Antibody variants against a CdiI immunity protein from Erwiniaceae

The starting design is an antibody Fv, comprising heavy (HC) and light (LC) variable domains, that sits on a largely helical, acidic face of a CdiI immunity protein domain-containing protein from Erwiniaceae. All structures and binding effects described here are inferred by computation rather than measured.

Target: MNKSYKNTGTLIRVFFGQDYDLFGETVEEILDSYLETENPKTAAKVCQEAEYLLSLNDQALTEAFESISQGEFYPEPWGETARTFLEKIKSHLSARL

Starting design: VH: QVQLQESGPGLVKPSETLSLTCTVSGFDVSIHPWHWVRQAPGKGLEWLGVIGVKGRTNYNTPFTSRLTISVDTSKNQFSLKLSSVTAADTAVYYCARLEFKAMDHWGQGTLVTVSS VL: EIVLTQSPDFQSVTPKEKVTITCRASQSVGDYLHWYQQKPDQSPKLLIKHASILLSGIPSRFSGSGSGTDFTLTINSLEAEDAATYYCQQSYGGTWTFGQGTKLEIK

Folding the sequences together gives this model.
Amino acid sequence: MNKSYKNTGTLIRVFFGQDYDLFGETVEEILDSYLETENPKTAAKVCQEAEYLLSLNDQALTEAFESISQGEFYPEPWGETARTFLEKIKSHLSARL
Amino acid sequence: QVQLQESGPGLVKPSETLSLTCTVSGFDVSIHPWHWVRQAPGKGLEWLGVIGVKGRTNYNTPFTSRLTISVDTSKNQFSLKLSSVTAADTAVYYCARLEFKAMDHWGQGTLVTVSS
Amino acid sequence: EIVLTQSPDFQSVTPKEKVTITCRASQSVGDYLHWYQQKPDQSPKLLIKHASILLSGIPSRFSGSGSGTDFTLTINSLEAEDAATYYCQQSYGGTWTFGQGTKLEIK
């Protein structure tokens, strides 16, 4: 299975990094900017990776999410957890793919 | 295919405002961040700033008081204004598109000379 | 501000040789380091994004590696058309910066 989660990592680190506000002010706006930039096949892989991540228990999910974000993103300032943030990603992208 | 073309006066007098426009073809200017970069004759590349999708700007530190980047969606253009110019601002000015935090498309560049 | 220091500033090179250009960041930039080629009187051209991803249409003799603070651009069999100035650029920080450039000339 997709253990590296590289497509989700690219989304998180590139679009939700220090300069996230170049892309939008909310999670949803930033995801819309991602969709305008990324090809649909890669975005679909993010959905697949997110679905797999969401199947993990909370400890495994937290460890995977920390590995993916590499200290460049924390969901808590956004009012999210790793789980709720990934749920938003999957829901928002899949509705538009 | 995305194409960018800089335009504006090639000569600007000291203390006046340098004003340039980048015309974007093949892509909607309003849905992507855009950059200005310059290169003084014989020198390296210098990043000036970026304008984001919602109009938020981020300027390189030396330019924060003099630089304005803006977007005109009706003309599919974005612009640079640099106030209070001196001879040190003589350079080739490039507009560029941001994609995945790298500048993947560049205009041809336009030389602006600051001289009386 | 994140300073990028390239080495060497200048290199005179023979065709078919391997060329290595380094870029060192004053602090970690993760993999947000990109390489550009600029030929005389031309716009810069993006060669490699995110340290190691070669752009479509760029010859396979170009490669990039590194992460964090130390990055390398390699040309594995220099051709005459590769004579140009090469810049690294970081997009990790709030202010984006270029290295000072490395000029390659043909012997």
């Amino acid at each position: 299975m997709n253990k590296s989660y590289k497509n989700t990592g690219t989304l998180i680190r590139v679009f939700f990094g220090q300069d996230y506000d170049l892309f939008g002010e909310t999670v949803e706006e930033i995801l819309d900017s991602y969709l305008e930039t990324e090809n649909p096949k890669t975005a679909a892989k993010v959905c697949q990776e997110a679905e797999y991540l969401l199947s993990l228990n909370d400890q495994a999910l937290t460890e995977a999410f920390e590995s993916i974000s590499q200290g460049e993103f924390y969901p808590e300032p956004w009012g999210e957890t790793a789980r709720t943030f990934l749920e938003k990603i999957k829901s928002h992208l899949s509705a538009r793919l | 295919q995305v194409q960018l073309q800089e335009s504006g006066p090639g000569l600007v007098k000291p203390s006046e405002t340098l004003s340039l426009t980048c015309t974007v073809s093949g892509f909607d200017v309003s849905i992507h961040p855009w950059h200005w970069v310059r290169q003084a004759p014989g020198k390296g590349l210098e990043w000036l700033g970026v304008i984001g999708v919602k109009g938020r700007t981020n300027y390189n530190t030396p330019f924060t008081s003099r630089l304005t980047i803006s977007v005109d969606t009706s003309k599919n253009q974005f612009s640079l204004k640099l106030s209070s110019v001196t001879a040190a601002d003589t350079a080739v000015y490039y507009c560029a598109r941001l994609e995945f935090k790298a500048m993947d498309h560049w205009g041809q560049g336009t030389l602006v000379t600051v001289s009386s | 501000e994140i300073v990028l220091t390239q080495s060497p500033d200048f290199q005179s090179v023979t065709p078919k040789e391997k060329v290595t250009i380094t870029c060192r960041a004053s602090q970690s930039v993760g993999d947000y380091l990109h390489w550009y080629q600029q030929k005389p009187d031309q716009s810069p051209k993006l060669l490699i994004k995110h340290a190691s991803i070669l752009l479509s249409g760029i010859p396979s003799r170009f490669s990039g590696s590194g992460s964090g603070t130390d990055f390398t651009l390699t040309i594995n069999s220099l051709e005459a058309e590769d004579a140009a100035t090469y810049y690294c650029q970081q997009s990790y920080g709030g202010t984006w910066t270029f290295g000072q450039g490395t000029k390659l000339e043909i012997k």

Residues are numbered sequentially along each chain. Antibody residues carry the prefix HC or LC, and unprefixed residues belong to the target.

HC Pro33, HC Val50 and HC Leu98 gather around the target's hydrophobic pair, Leu22 and Phe23, and HC Val53 forms a main-chain hydrogen bond with Leu22. Salt bridges join HC Lys54 to Glu29, HC Arg56 to Asp21 and HC Lys101 to Asp19. HC Phe100 rests against Val14, Phe15, Thr37 and Glu38, while LC Tyr32 meets Arg13, Val14 and Glu72.

Round 1. The HC G52Y variant is expected to bind less tightly than the starting design. HC Gly52, in CDR-H2, only grazes Leu22, and with tyrosine there the complex cannot be modelled reliably. One possible reason is that a ring does not fit so close to the target.

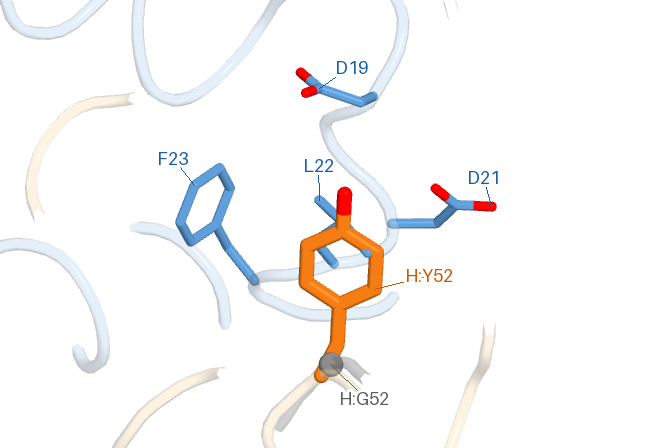
HC G52Y overlaid on the earlier pose near Asp19, Asp21, Leu22 and Phe23, with the old residue in gray, the new side chain in orange and target residues in blue. The close-ups each come from a single predicted structure, whose polar contacts are dashed; the discussion ignores those that don't recur across predictions.

Round 2. Our model estimates that HC G52W diminishes binding. Tryptophan is larger still, and it too leaves the antibody without a dependable placement, consistent with crowding beside Leu22.

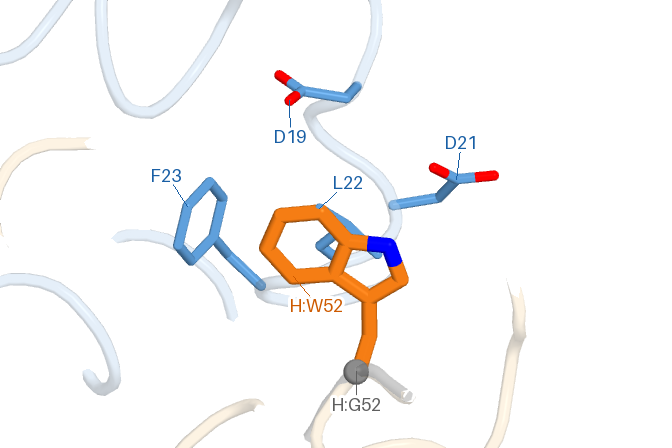
HC G52W overlaid on the earlier pose, with Asp19, Asp21, Leu22 and Phe23.

Round 3. The predicted consequence of HC G52M is weakened binding. Methionine is flexible, yet the pose is again uncertain. The position may lack room for any large side chain, or the loop may need the backbone freedom of glycine, which is retained.

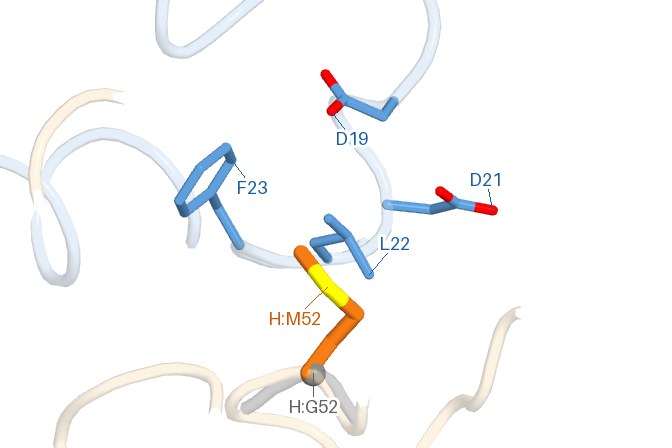
HC G52M superimposed on the earlier pose, with Asp19, Asp21, Leu22 and Phe23.

Round 4. The LC D31R variant is predicted to bind less tightly than the starting design. LC Asp31, in CDR-L1, lies just within reach of Arg13, so arginine could bring like charges together. No reliable pose is available to check this inference, and the aspartate stays.

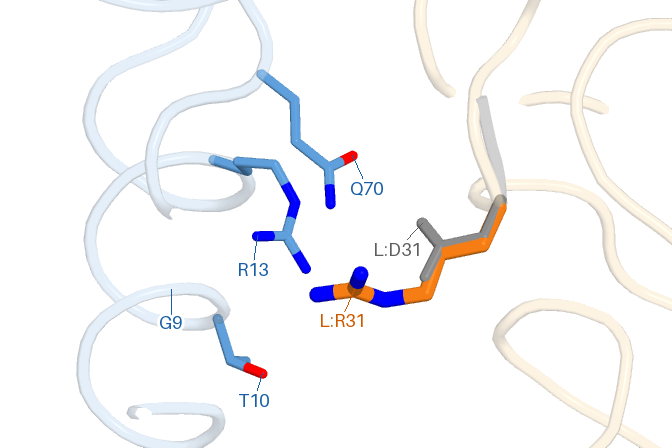
LC D31R overlaid on the earlier pose, with Gly9, Thr10, Arg13 and Gln70.

Round 5. Our model estimates that LC Y92G boosts binding. The CDR-L3 tyrosine makes only glancing contact with Gln18, whereas glycine hydrogen-bonds to it through the backbone. Removing the ring may let the loop approach more closely. HC Lys54 also gains contact with Gly24, and this variant becomes the working design.

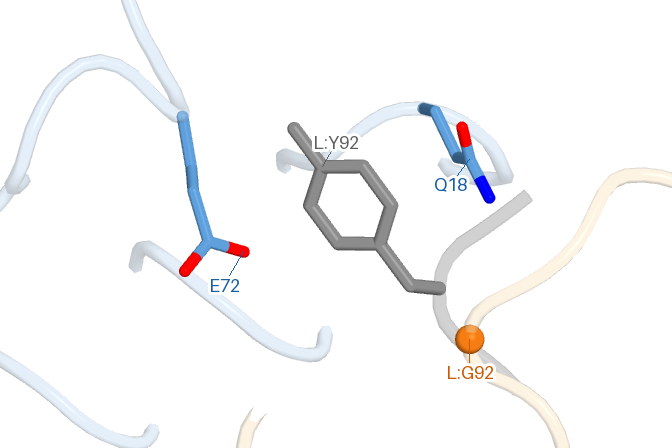
LC Y92G, shown with Gln18 and Glu72.

Round 6. The computed consequence of HC V50Y is greatly weakened binding. HC Val50, in CDR-H2, sits against Leu22, and the tyrosine variant has no well-defined pose. A compact side chain probably suits a space that a phenol ring overfills, and valine is kept.

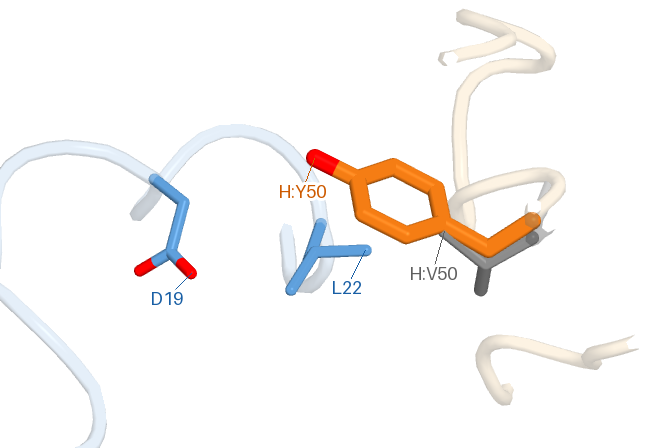
HC V50Y, shown with Asp19 and Leu22.

Round 7. The LC W96R variant is expected to bind far more tightly than the working design. This CDR-L3 position exchanges packing against Leu22 for a salt bridge with Asp19. The charge pairing apparently outweighs that loss, along with lost packing of HC Lys54 on Glu29, HC Glu99 on Thr37 and HC Phe100 on Val14. The substitution is carried forward.

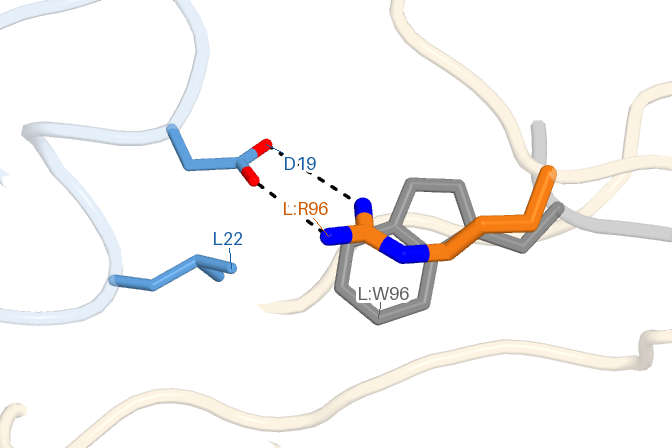
LC W96R, shown with Asp19 and Leu22.

Round 8. Our model estimates that HC I31K improves binding. Both isoleucine and lysine at this CDR-H1 position lie against Glu36, so the contacts alone do not explain the gain. A positive charge plausibly suits the acidic surroundings even without a salt bridge. The lysine joins the working design.

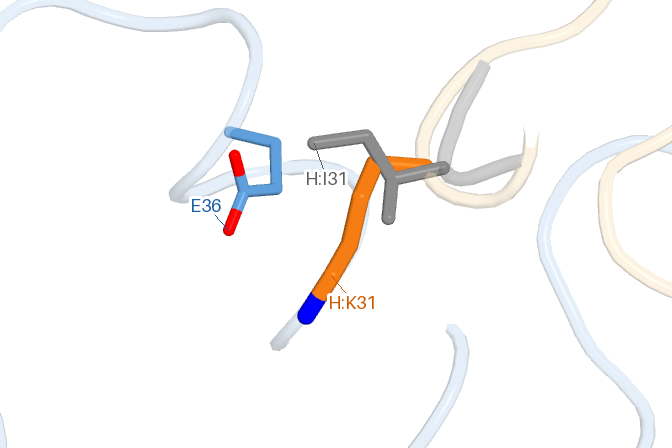
HC I31K beside Glu36.

Round 9. The predicted consequence of HC P33Y together with HC R56G is much weaker binding. In the working design, HC Pro33 of CDR-H1 covers Leu22 and Phe23, and HC Arg56 of CDR-H2 pairs with Asp21. The variant cannot be placed with confidence. Crowding of the hydrophobic pair, removal of the charge or both could be responsible, and neither substitution is kept.

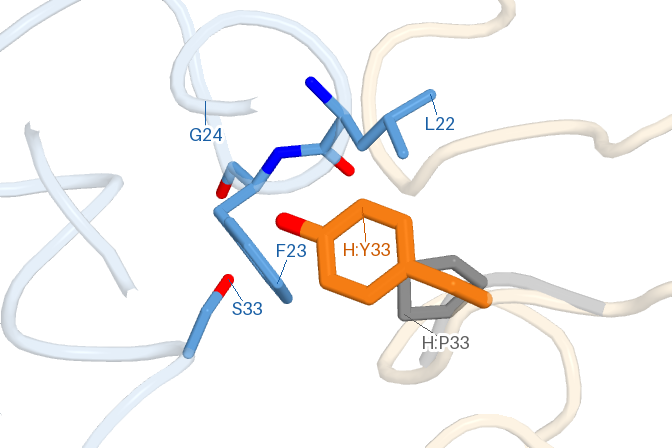
HC P33Y overlaid on the earlier pose, with Leu22, Phe23, Gly24 and Ser33.

Round 10. The LC I53E variant is expected to bind about as well as the working design. Neither side chain at this CDR-L2 position makes lasting contact with the target, which probably explains why the added charge is tolerated. Isoleucine remains.

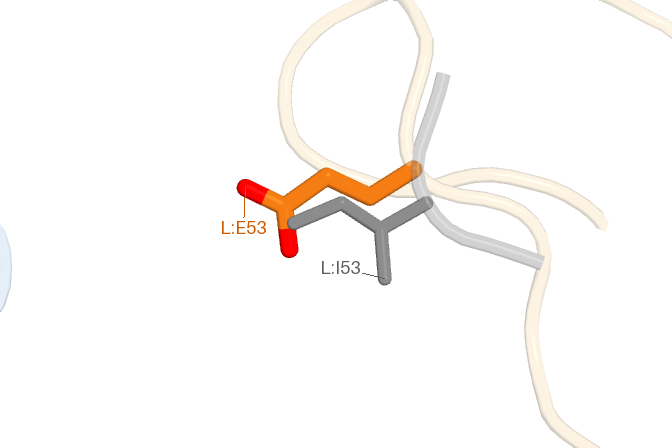
LC I53E, with no target residue near enough to be drawn.

Round 11. Our model estimates that HC R56Y combined with LC Y32L sharply diminishes binding. HC Tyr56 lies against Asp21 and Leu22 but cannot reproduce the arginine's salt bridge. In CDR-L1, LC Leu32 gives up the tyrosine's hydrogen bond and packing with Glu72 and merely brushes Arg13 and Val14. HC Phe100 also loses contact with Thr10. Each substitution removes a polar interaction, so their shares of the loss are unresolved, and both are set aside.

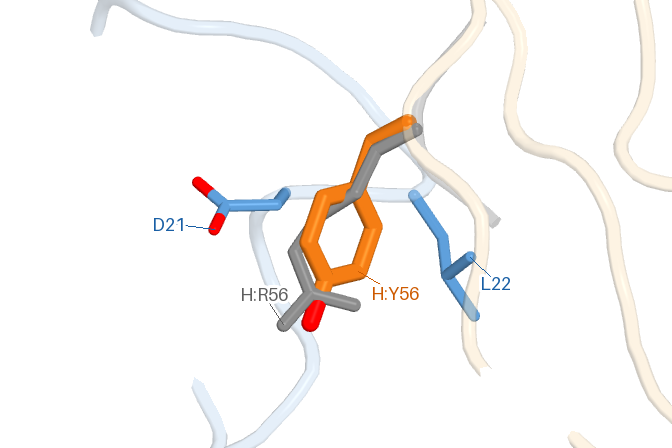
HC R56Y, shown with Asp21 and Leu22.

Round 12. The computed consequence of HC H32N is essentially preserved binding. The CDR-H1 histidine touches Glu36 and Thr37 and hydrogen-bonds to the latter, whereas asparagine scarcely reaches Thr37. These contacts therefore seem to contribute little, although the working design keeps histidine.

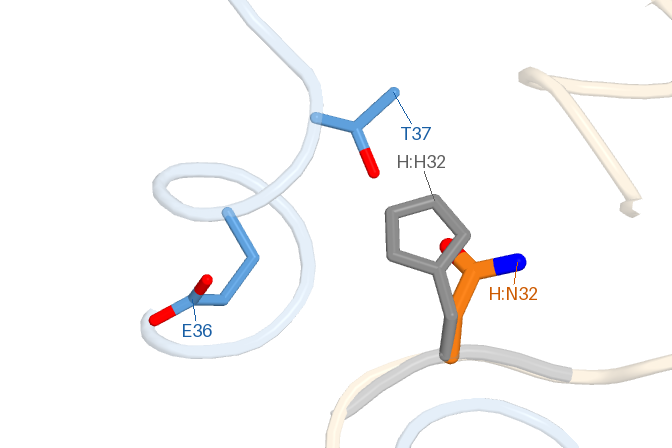
HC H32N, shown with Glu36 and Thr37.

Round 13. The HC V53A variant is predicted to bind far less tightly than the working design. Alanine preserves the main-chain hydrogen bond from CDR-H2 to Leu22 but loses the valine's contact with Phe23, and neighbouring HC Lys54 no longer rests on Glu25. The valine's methyl groups thus appear important, perhaps both covering Phe23 and steadying the loop. Valine is retained.

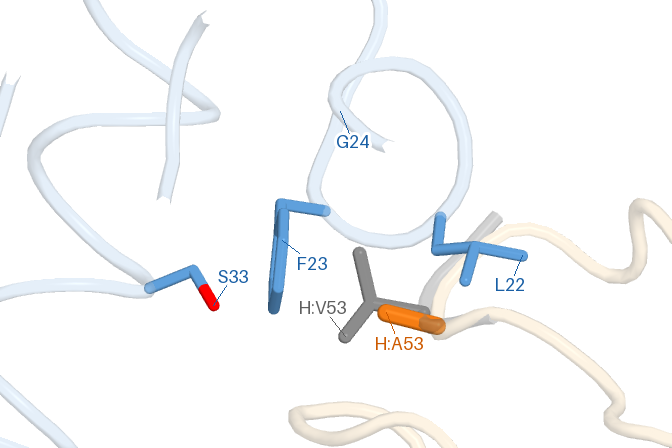
HC V53A, shown with Leu22, Phe23, Gly24 and Ser33.

Round 14. Our model estimates that LC Y32R together with LC G92E greatly diminishes binding. LC Arg32 forms a salt bridge with Glu72 in place of the tyrosine's hydrogen bond and packing. LC Glu92 hydrogen-bonds to Gln18, which the glycine by now only skims, and HC Lys101 gains contact with Glu38. However, HC Leu98 parts from Phe23, and HC Phe100 from Thr10 and Phe15. The new polar contacts may come at the cost of CDR-H3 packing, though neither substitution can be singled out. The pair is not adopted.

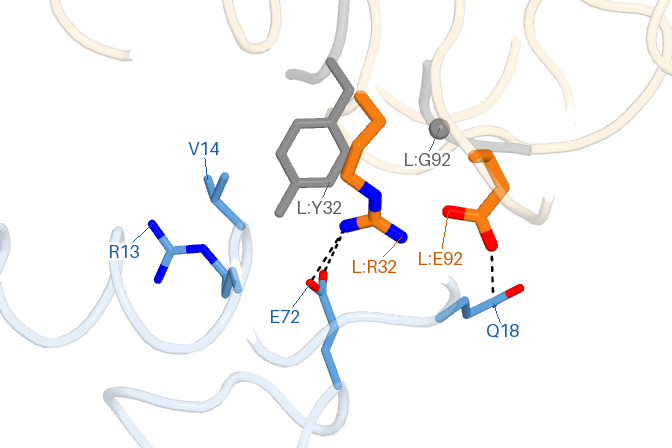
LC Y32R and LC G92E, shown with Arg13, Val14, Gln18 and Glu72.

Round 15. The predicted consequence of HC N58K with HC E99S is strengthened binding. HC Asn58, in CDR-H2, has no stable partner on the target, whereas lysine forms salt bridges with Asp19 and Asp21, hydrogen-bonds to the Gln18 backbone and lies along Leu22. HC position 99, in CDR-H3, stays in marginal contact with Thr37, while HC His32 loses its packing there. The lysine's contacts offer a ready explanation, but removing a glutamate near an acidic surface could also help, and neither change is tested alone. Both are carried forward.

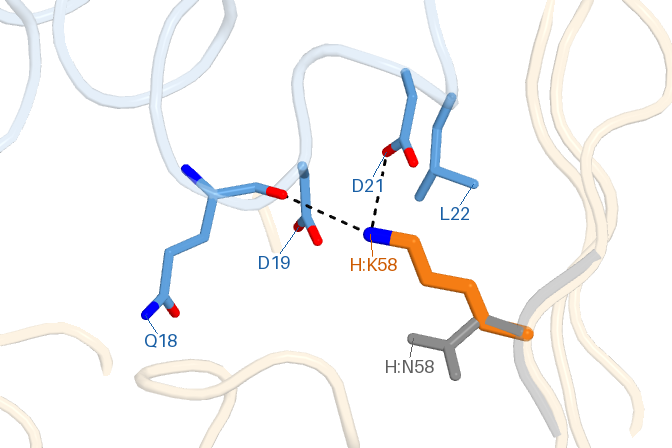
HC N58K, shown with Gln18, Asp19, Asp21 and Leu22.

Round 16. The HC P33N variant is expected to bind less tightly than the working design. Asparagine still touches Leu22 and Phe23, and HC Lys31 even gains a salt bridge with Glu36, so the contacts do not account for the decline. Compact, rigid and nonpolar, proline may simply suit this patch better, and it stays.

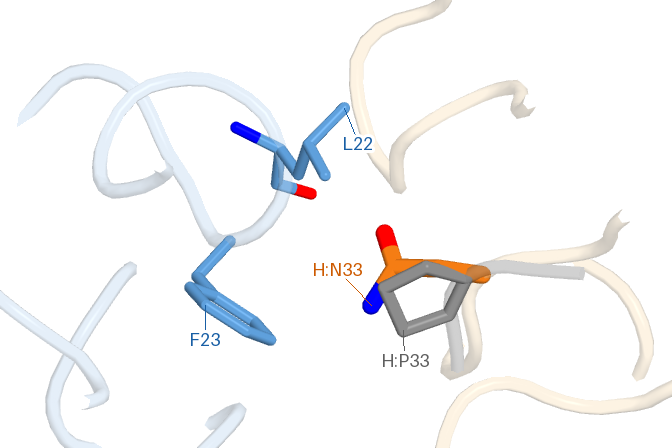
HC P33N, shown with Leu22 and Phe23.

Round 17. Our model estimates that LC G93S leaves binding about unchanged. The CDR-L3 glycine grazes Gln18, and serine adds only a similarly faint contact with Asp19, apparently too little to matter. Glycine is kept.

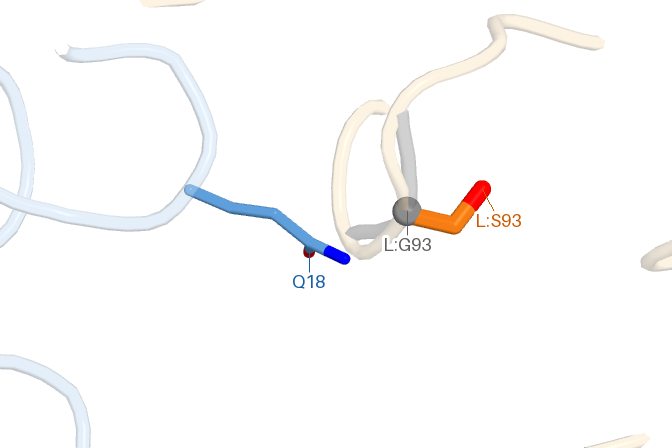
LC G93S beside Gln18.

The best-ranked design is that of round 15, which carries HC I31K, HC N58K, HC E99S, LC Y92G and LC W96R. It is predicted to bind far better than the starting design, and its interface is modelled with confidence.

Final design: VH: QVQLQESGPGLVKPSETLSLTCTVSGFDVSKHPWHWVRQAPGKGLEWLGVIGVKGRTKYNTPFTSRLTISVDTSKNQFSLKLSSVTAADTAVYYCARLSFKAMDHWGQGTLVTVSS VL: EIVLTQSPDFQSVTPKEKVTITCRASQSVGDYLHWYQQKPDQSPKLLIKHASILLSGIPSRFSGSGSGTDFTLTINSLEAEDAATYYCQQSGGGTRTFGQGTKLEIK

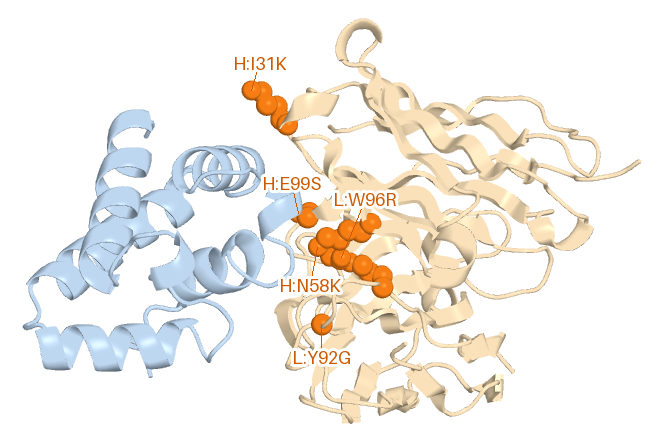
The whole final complex, with the target in pale blue, the antibody in pale orange and side chains that differ from the start as orange spheres.

Taken together, the predictions favor a close nonpolar fit around Leu22 and Phe23, bordered by positive charge. The fit comes from HC Pro33, HC Val50, HC Val53 and HC Leu98, with glycine preferred at HC position 52. The charge is concentrated on Asp19 and Asp21, which are engaged by the long basic side chains of LC Arg96, HC Arg56, HC Lys58 and HC Lys101, while HC Lys31 and HC Lys54 face Glu36 and Glu29. The aromatic rings of HC Phe100 and LC Tyr32 complete the modelled interface, although their individual contributions are not isolated. HC position 32 and LC positions 53 and 93 tolerate the substitutions tried, and LC position 92 fares better as glycine than as tyrosine.

The predictions disfavor large side chains at HC positions 50 and 52, shortening HC Val53, replacing HC Pro33, and placing arginine near the target's Arg13. They also caution against accepting a new salt bridge or hydrogen bond when it comes at the expense of hydrophobic packing.